Student: The target is holo-[acyl-carrier-protein] synthase from the Bacteroidota/Chlorobiota group: MIKGIGVDNVDVRRIARTLQQYGERFEQKIFTPEEIVYCRWSPERTAERYAARFAAKEAFAKAIGTGVRLGFRWREVSVGKEKTGRPILYLSGGMAERYGHLRSHISLSHTDDMAIAMIVLEEEL

The starting nanobody, numbered sequentially, is: EVQLVESGGGLVQPGGSLRLSCAASGYTDIFEYMGWYRQAPGKGREFVAAIYIVKPPEYADSVKGRFTISRDNSKNTVYLQMNSLRAEDTAVYYCAAKDGPYDPPRYWGQGTQVTVSS

Here is the predicted structure of the unmutated complex.
Amino acid sequence: MIKGIGVDNVDVRRIARTLQQYGERFEQKIFTPEEIVYCRWSPERTAERYAARFAAKEAFAKAIGTGVRLGFRWREVSVGKEKTGRPILYLSGGMAERYGHLRSHISLSHTDDMAIAMIVLEEEL
Amino acid sequence: EVQLVESGGGLVQPGGSLRLSCAASGYTDIFEYMGWYRQAPGKGREFVAAIYIVKPPEYADSVKGRFTISRDNSKNTVYLQMNSLRAEDTAVYYCAAKDGPYDPPRYWGQGTQVTVSS
Repeated sequence: MIKGIGVDNVDVRRIARTLQQYGERFEQKIFTPEEIVYCRWSPERTAERYAARFAAKEAFAKAIGTGVRLGFRWREVSVGKEKTGRPILYLSGGMAERYGHLRSHISLSHTDDMAIAMIVLEEEL
Repeated sequence: EVQLVESGGGLVQPGGSLRLSCAASGYTDIFEYMGWYRQAPGKGREFVAAIYIVKPPEYADSVKGRFTISRDNSKNTVYLQMNSLRAEDTAVYYCAAKDGPYDPPRYWGQGTQVTVSS
């Protein structure tokens, strides 16, 4: 049973400007250490990699329908990769306690200017 | 202890301008969201404008094109530039902040009065 679907897009240029304006404060607020290492690995792709991960976290927040009583925590939702290079979601902390029982599916795409993420959450039988 | 303090309210003639400021203290991180709400006498509190870390600013339809929200890159300080003020903009203006994008505002200021009158 599908429990939720979320989609979001993020302007890569806005991410680039945010990185310029806030630097490490932005990175450490939104992204896990593992995500920061990955995104910074290729300087020319840093903004697009952050944009994709930001879009994924936003899409996850939409998919769970962040109710009045359920807070979203940026760093408790992390985008990683399988050995094949496929993106996957990792949950930790309160996000894992509340939503870790759901099977998540994630797809990422981008152009030069925009990153998009889609997330589908399922409750398994 | 997190505190939000609004300033810049006052009396202004129709068509005039005011700039509101909201300064946060007791919080070292960046708020995900800072915004302005207003409440006229006998009415509920209504959304005016919001600024995010990444997403573009949002405005209530009633203020689009007249109000501009901005923030200080070095501090948790937000500004509301209010132009072409009208009598219906008369209200107490409240600053609000939150840490999550879809949570309700967690922190509120005490409010600053804006009065638009001839």

Tutor: The structures and binding effects here, however plausible, are computed rather than measured.

Student: What does V54F/D99E/Y102M do, in the binder's CDR2 and CDR3?

Tutor: The starting design has no reliable pose, so the old residues have no assignable contacts. The mutations give a predicted loss, and the binder still isn't placed with confidence.

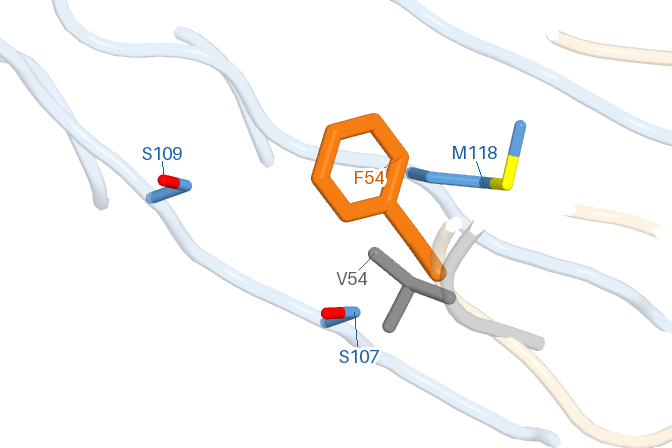
V54F near target Ser107, Ser109 and Met118, with the old binder overlaid on the new pose (old side chain gray, new orange, target blue). Dashes in these pictures mark polar contacts in a single prediction; the text follows the consensus of the predictions, so the two can differ.

Student: And G100R/Y102L/D103R, all in CDR3?

Tutor: Again there are no starting contacts to go on. This is a poorer predicted binder, with a pose too uncertain to explain why.

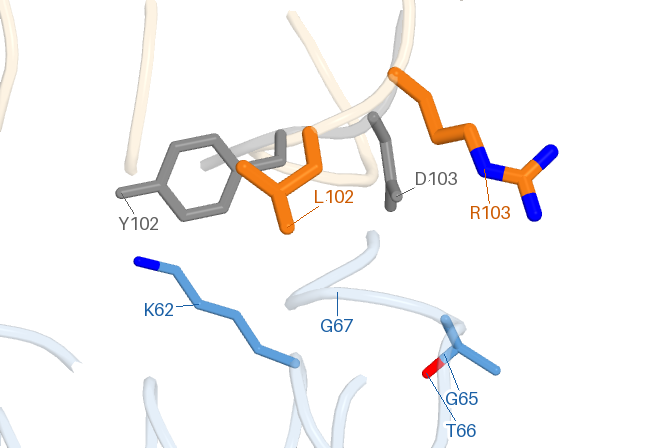
Y102L/D103R near target Lys62, Gly65, Thr66 and Gly67, with the old binder overlaid on the new pose.

Student: What about I53S in CDR2?

Tutor: Binder Ile53 has no established partner. Swapping it for small, polar serine is a predicted loss, and the pose stays unresolved.

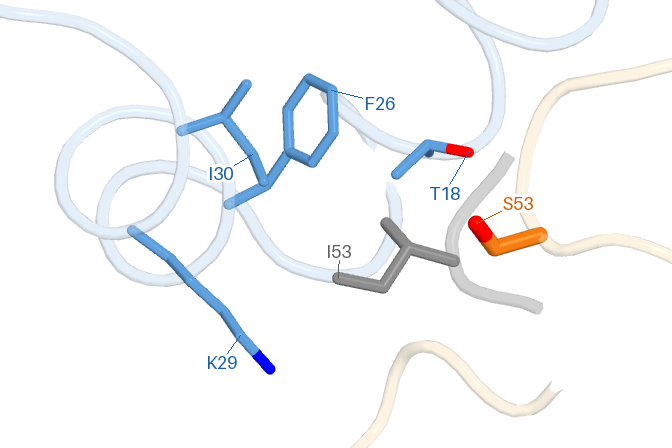
I53S with target Thr18, Phe26, Lys29 and Ile30.

Student: How does E32D in CDR1 fare?

Tutor: Binder Glu32 likewise has no dependable contacts. The mutation brings a predicted gain, making this the best design so far. A credible pose appears, with Asp32 forming a salt bridge to target Lys29 and both hydrogen bonding and packing with target Trp74. The charge is unchanged, so the shorter side chain probably positions its carboxylate better.

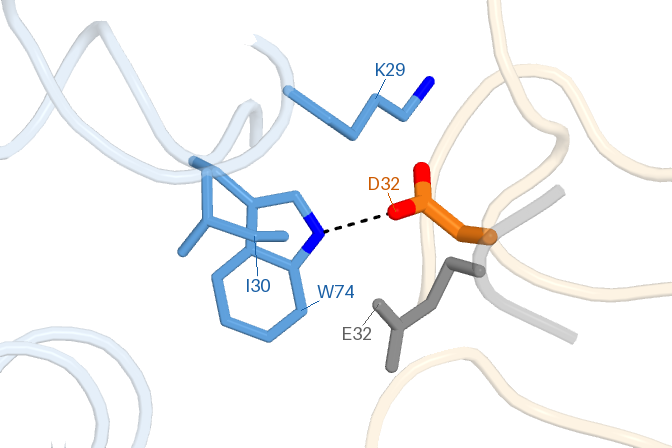
E32D with target Lys29, Ile30 and Trp74.

Student: Keeping Asp32, what does D103W do?

Tutor: Binder Asp103 forms a salt bridge with target Arg73 and a hydrogen bond to the backbone of target Gly71. The predicted loss is large, and the pose becomes unreliable. Tryptophan removes the charge pairing and may be too bulky beside this target loop.

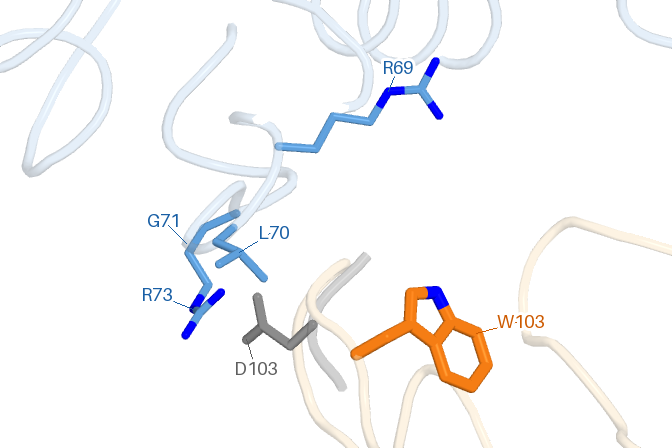
D103W overlaid on the earlier pose, with target Arg69, Leu70, Gly71 and Arg73.

Student: And Y27W/Y102D?

Tutor: Binder Tyr27 in CDR1 hydrogen bonds to target Lys29. Binder Tyr102 hydrogen bonds to target Glu58 and rests against Ala61, Arg69 and Phe72. The design is a poorer predicted binder, without a trustworthy pose. Aspartate might repel Glu58, but either mutation could be responsible.

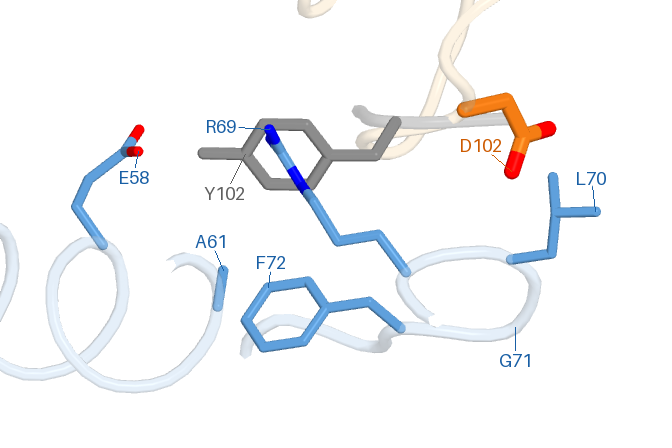
Y102D with target Glu58, Ala61, Arg69 and Phe72.

Student: What happens with I53L/K55R in CDR2?

Tutor: Binder Ile53 packs against target Phe26 and hydrogen bonds through its backbone to Thr18, while binder Lys55 only grazes target Arg14. This is a better predicted binder and becomes the best design so far. Leu53 keeps that bond and nestles among target Thr18, Tyr22, Phe26 and Ile30. Arg55 forms salt bridges with target Asp8 and Glu58, bonds to the Asn9 backbone, and uses its own backbone to bond to Arg14. Binder Arg71 and Asn73 also gain hydrogen bonds to target Tyr22 and Gln21, respectively. Fuller packing and charge pairing could each contribute.

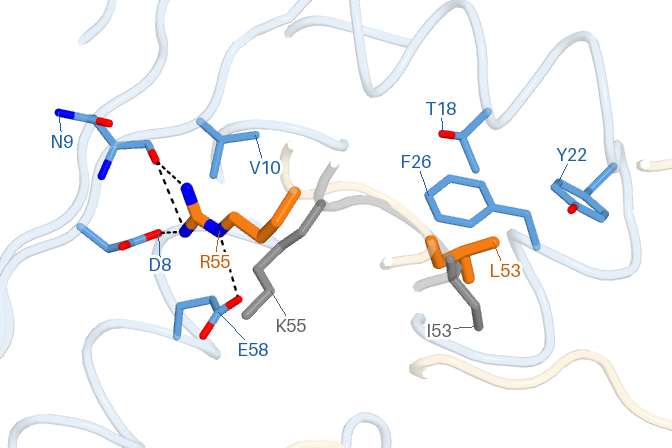
I53L/K55R with target Asp8, Asn9, Thr18, Tyr22, Phe26 and Glu58.

Student: Building on that, what about T28Q/R55Y/D103M?

Tutor: Binder Thr28 in CDR1 brushes target Arg25, Arg55 pairs with target Asp8 and Glu58, and Asp103 with target Arg73. Together the mutations give a predicted loss. Gln28 still only brushes Arg25, Tyr55 lies against target Phe54 and Glu58, hydrogen bonding to the latter, and Met103 meets target Val68. These contacts apparently don't make up for the lost charge pairs.

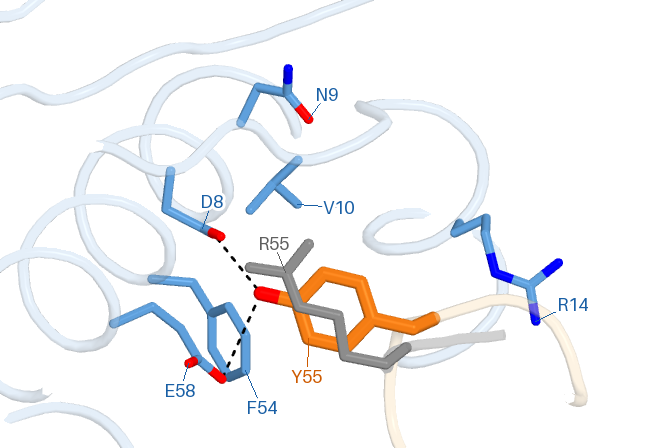
R55Y, from the combined design, with target Asp8, Arg14, Phe54 and Glu58.

Student: And R55Y alone?

Tutor: Binder Arg55 starts with the same salt bridges and hydrogen bonds. The result is a much poorer predicted binder with no dependable pose. A neutral ring probably suits this acidic spot badly, though the contacts don't explain why the combined design suffers less.

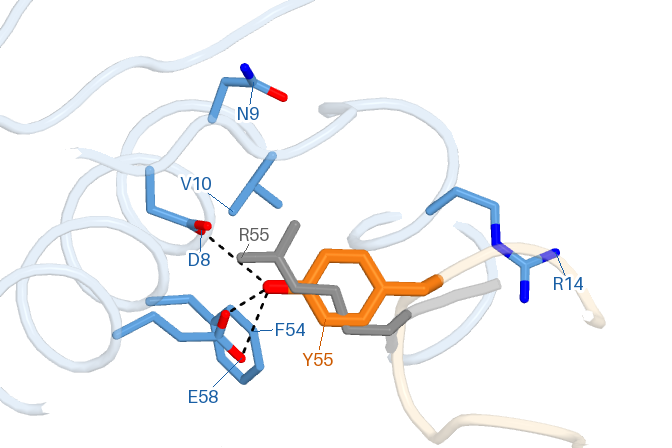
R55Y alone with target Asp8, Arg14, Phe54 and Glu58.

Student: What does R55S/D103S do?

Tutor: It replaces the binder residues paired with target Asp8, Glu58 and Arg73, and the outcome is a predicted loss. Ser55 hardly reaches target Arg14 and Glu58, and Ser103 just skims target Val68. The serines seem to lack the reach and charge to compensate, though their effects can't be separated.

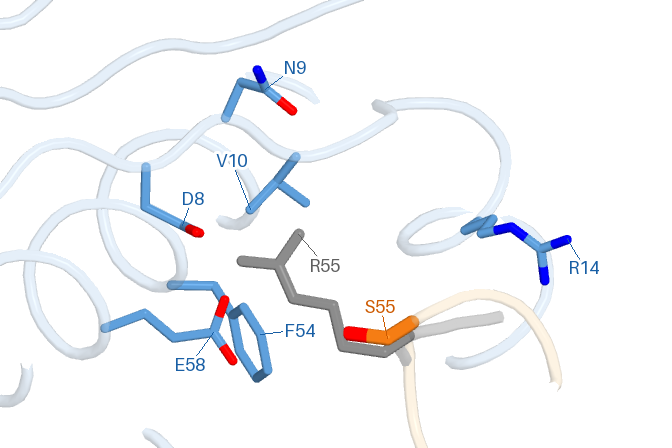
R55S with target Asp8, Arg14, Phe54 and Glu58.

Student: How about V54W/Y102R?

Tutor: Binder Val54 sits against target Ile15, Phe26 and Phe54, its backbone bonded to Arg14. Binder Tyr102 engages target Glu58, Ala61, Arg69 and Phe72. A large predicted loss follows, and the binder can no longer be placed reliably. Tryptophan may overfill the hydrophobic pocket, arginine may clash with Arg69's charge, or both.

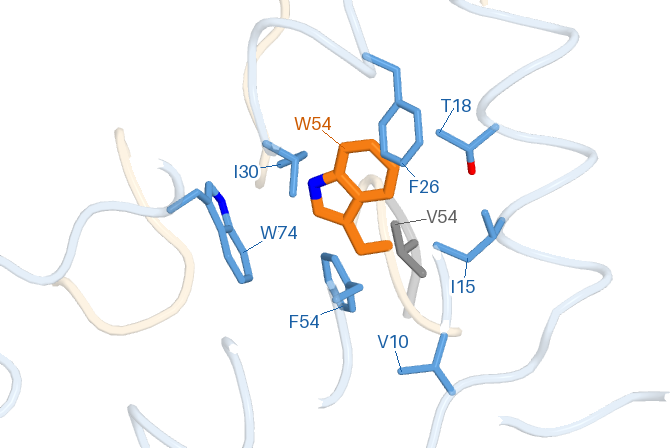
V54W overlaid on the earlier pose, with target Ile15, Phe26, Ile30 and Phe54.

Student: And Y102L by itself?

Tutor: Binder Tyr102 offers its hydroxyl to target Glu58 and packs against Ala61, Arg69 and Phe72. The mutant is a far poorer predicted binder. Leucine keeps Ala61 and Arg69 but loses Glu58 and Phe72, suggesting that the site wants tyrosine's ring and hydroxyl beyond mere hydrophobicity.

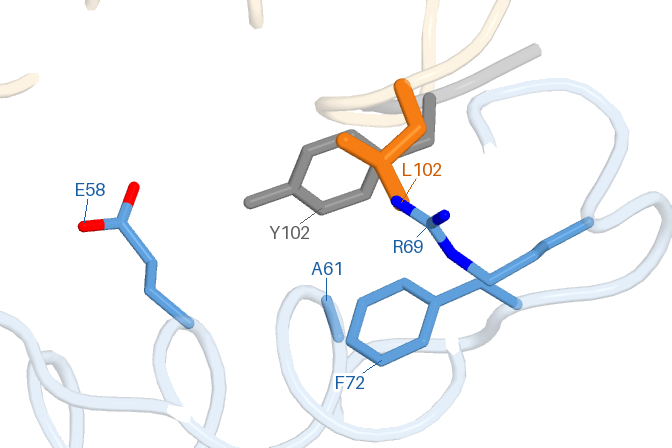
Y102L with target Glu58, Ala61, Arg69 and Phe72.

Student: What does V54E do?

Tutor: Binder Val54 occupies the pocket of target Ile15, Phe26 and Phe54. Glutamate causes a large predicted loss and leaves the pose uncertain, probably because burying a charge among nonpolar side chains is costly.

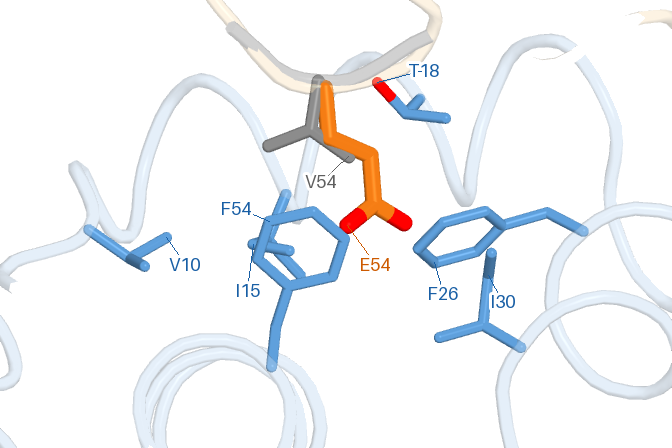
V54E overlaid on the earlier pose, with target Ile15, Phe26 and Phe54.

Student: What about L53T/G100Y/P104V?

Tutor: Binder Leu53 packs among target Thr18, Tyr22, Phe26 and Ile30. In CDR3, Gly100 lightly touches target Phe72 and Arg73, and Pro104 leans on target Leu70. This is a much poorer predicted binder, lacking a credible pose. Threonine offers less nonpolar surface, and replacing glycine and proline may reshape the loop, but no single cause is isolated.

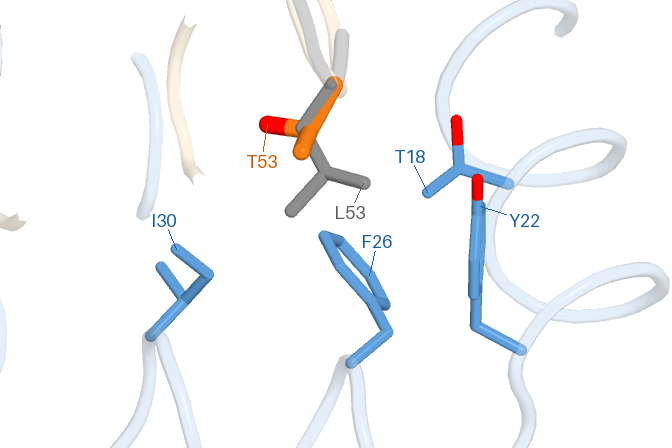
L53T overlaid on the earlier pose, with target Thr18, Tyr22, Phe26 and Ile30.

Student: And D29G/Y33E/R55K?

Tutor: In CDR1, binder Asp29 packs and forms a salt bridge with target Lys29, while Tyr33 has no lasting contact. Binder Arg55 pairs with target Asp8 and Glu58. The combination yields a predicted gain and is now the best design so far. Gly29 hydrogen bonds through its backbone to target Arg25, Glu33 makes no stable contact, and Lys55 only grazes target Arg14 and Glu58. Binder Asp32 stops packing against target Trp74, and binder Asn73 loses target Gln21. Glycine may let CDR1 settle better, but the contacts don't explain the gain. Arg55's salt bridges are evidently dispensable here, although lysine preserves the positive charge.

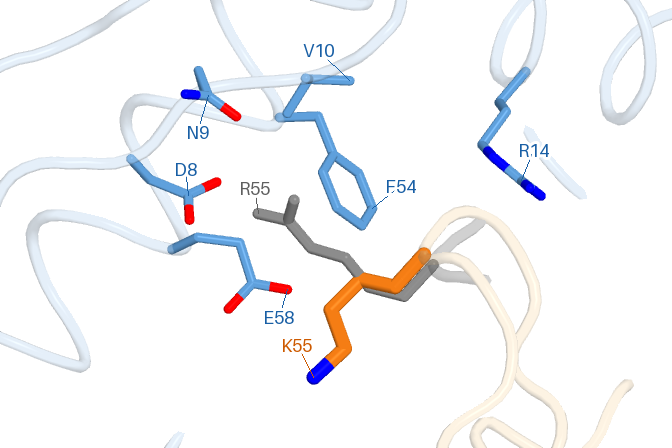
R55K with target Asp8, Arg14, Phe54 and Glu58.

Student: From that design, what does Y52G do?

Tutor: Binder Tyr52 in CDR2 has no persistent contact with the target. Predicted binding is essentially unchanged, so the mutation isn't kept. Glycine makes no lasting contact either, although binder Leu53 picks up target Phe26 and Lys55 bonds to the target's Asn9 backbone. The ring seems to contribute little.

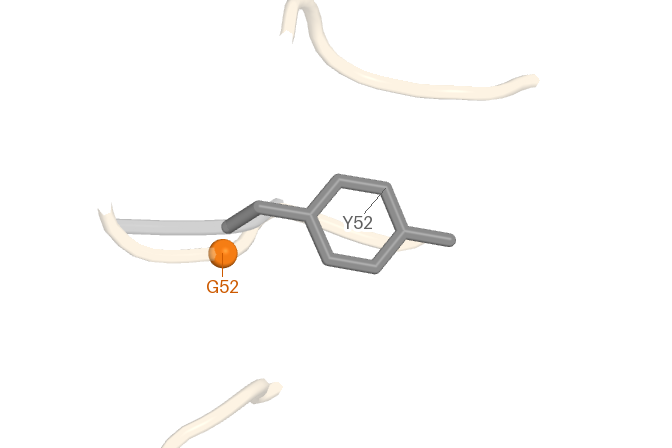
Y52G, with no target residue close enough to draw.

Student: And Y102F/D103K/P104R?

Tutor: Binder Tyr102 bonds to target Glu58 and packs as before, Asp103 pairs with target Arg73 and touches Leu70, and Pro104 skims Leu70. The predicted loss is large, with no reliable pose. Phenylalanine lacks the hydroxyl, and the new positive charges may repel target Arg69 and Arg73, but the blame can't be apportioned.

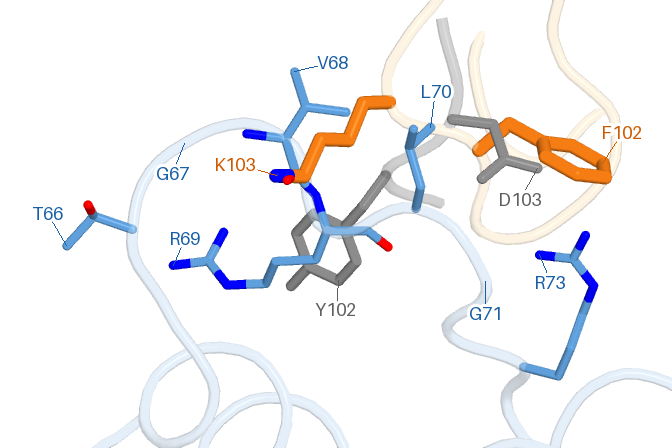
Y102F/D103K overlaid on the earlier pose, with target Arg69, Leu70, Gly71 and Arg73.

Student: Which design is best overall?

Tutor: The one carrying D29G/E32D/Y33E/I53L, with position 55 back to lysine: EVQLVESGGGLVQPGGSLRLSCAASGYTGIFDEMGWYRQAPGKGREFVAAIYLVKPPEYADSVKGRFTISRDNSKNTVYLQMNSLRAEDTAVYYCAAKDGPYDPPRYWGQGTQVTVSS

It is a far better predicted binder than the start, with a moderately confident interface.

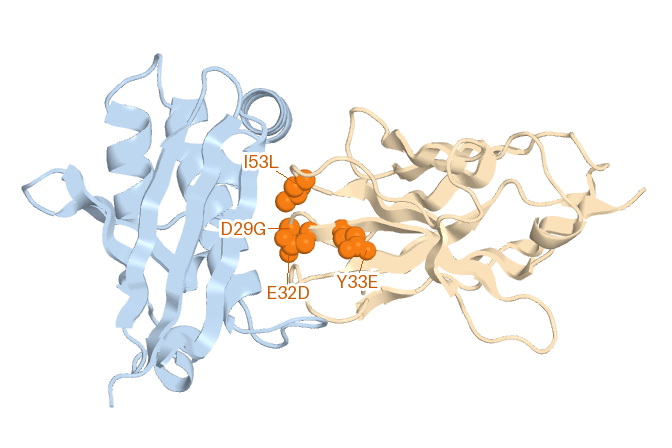
The final complex, target pale blue and binder pale orange, with side chains that differ from the start as orange spheres.

Student: So what does this target want?

Tutor: In CDR1, the predictions favor a short acid, Asp32, against target Lys29 and Trp74, with binder Gly29 and Ile30 along the helix bearing target Tyr22 and Arg25. In CDR2, they favor aliphatic side chains, Leu53 against target Tyr22 and Lys29 and Val54 in the pocket of Ile15, Phe26 and Phe54, followed by lysine or arginine at 55. In CDR3, they favor Pro101 against target Phe72 and Trp74, Tyr102 reaching target Glu58, and Asp103 paired with target Arg73.

They disfavor glutamate at binder position 54, tyrosine at 55, leucine at 102 and tryptophan at 103. Less certainly, they also argue against small polar residues at 53, large aromatics at 54 and added positive charge in CDR3.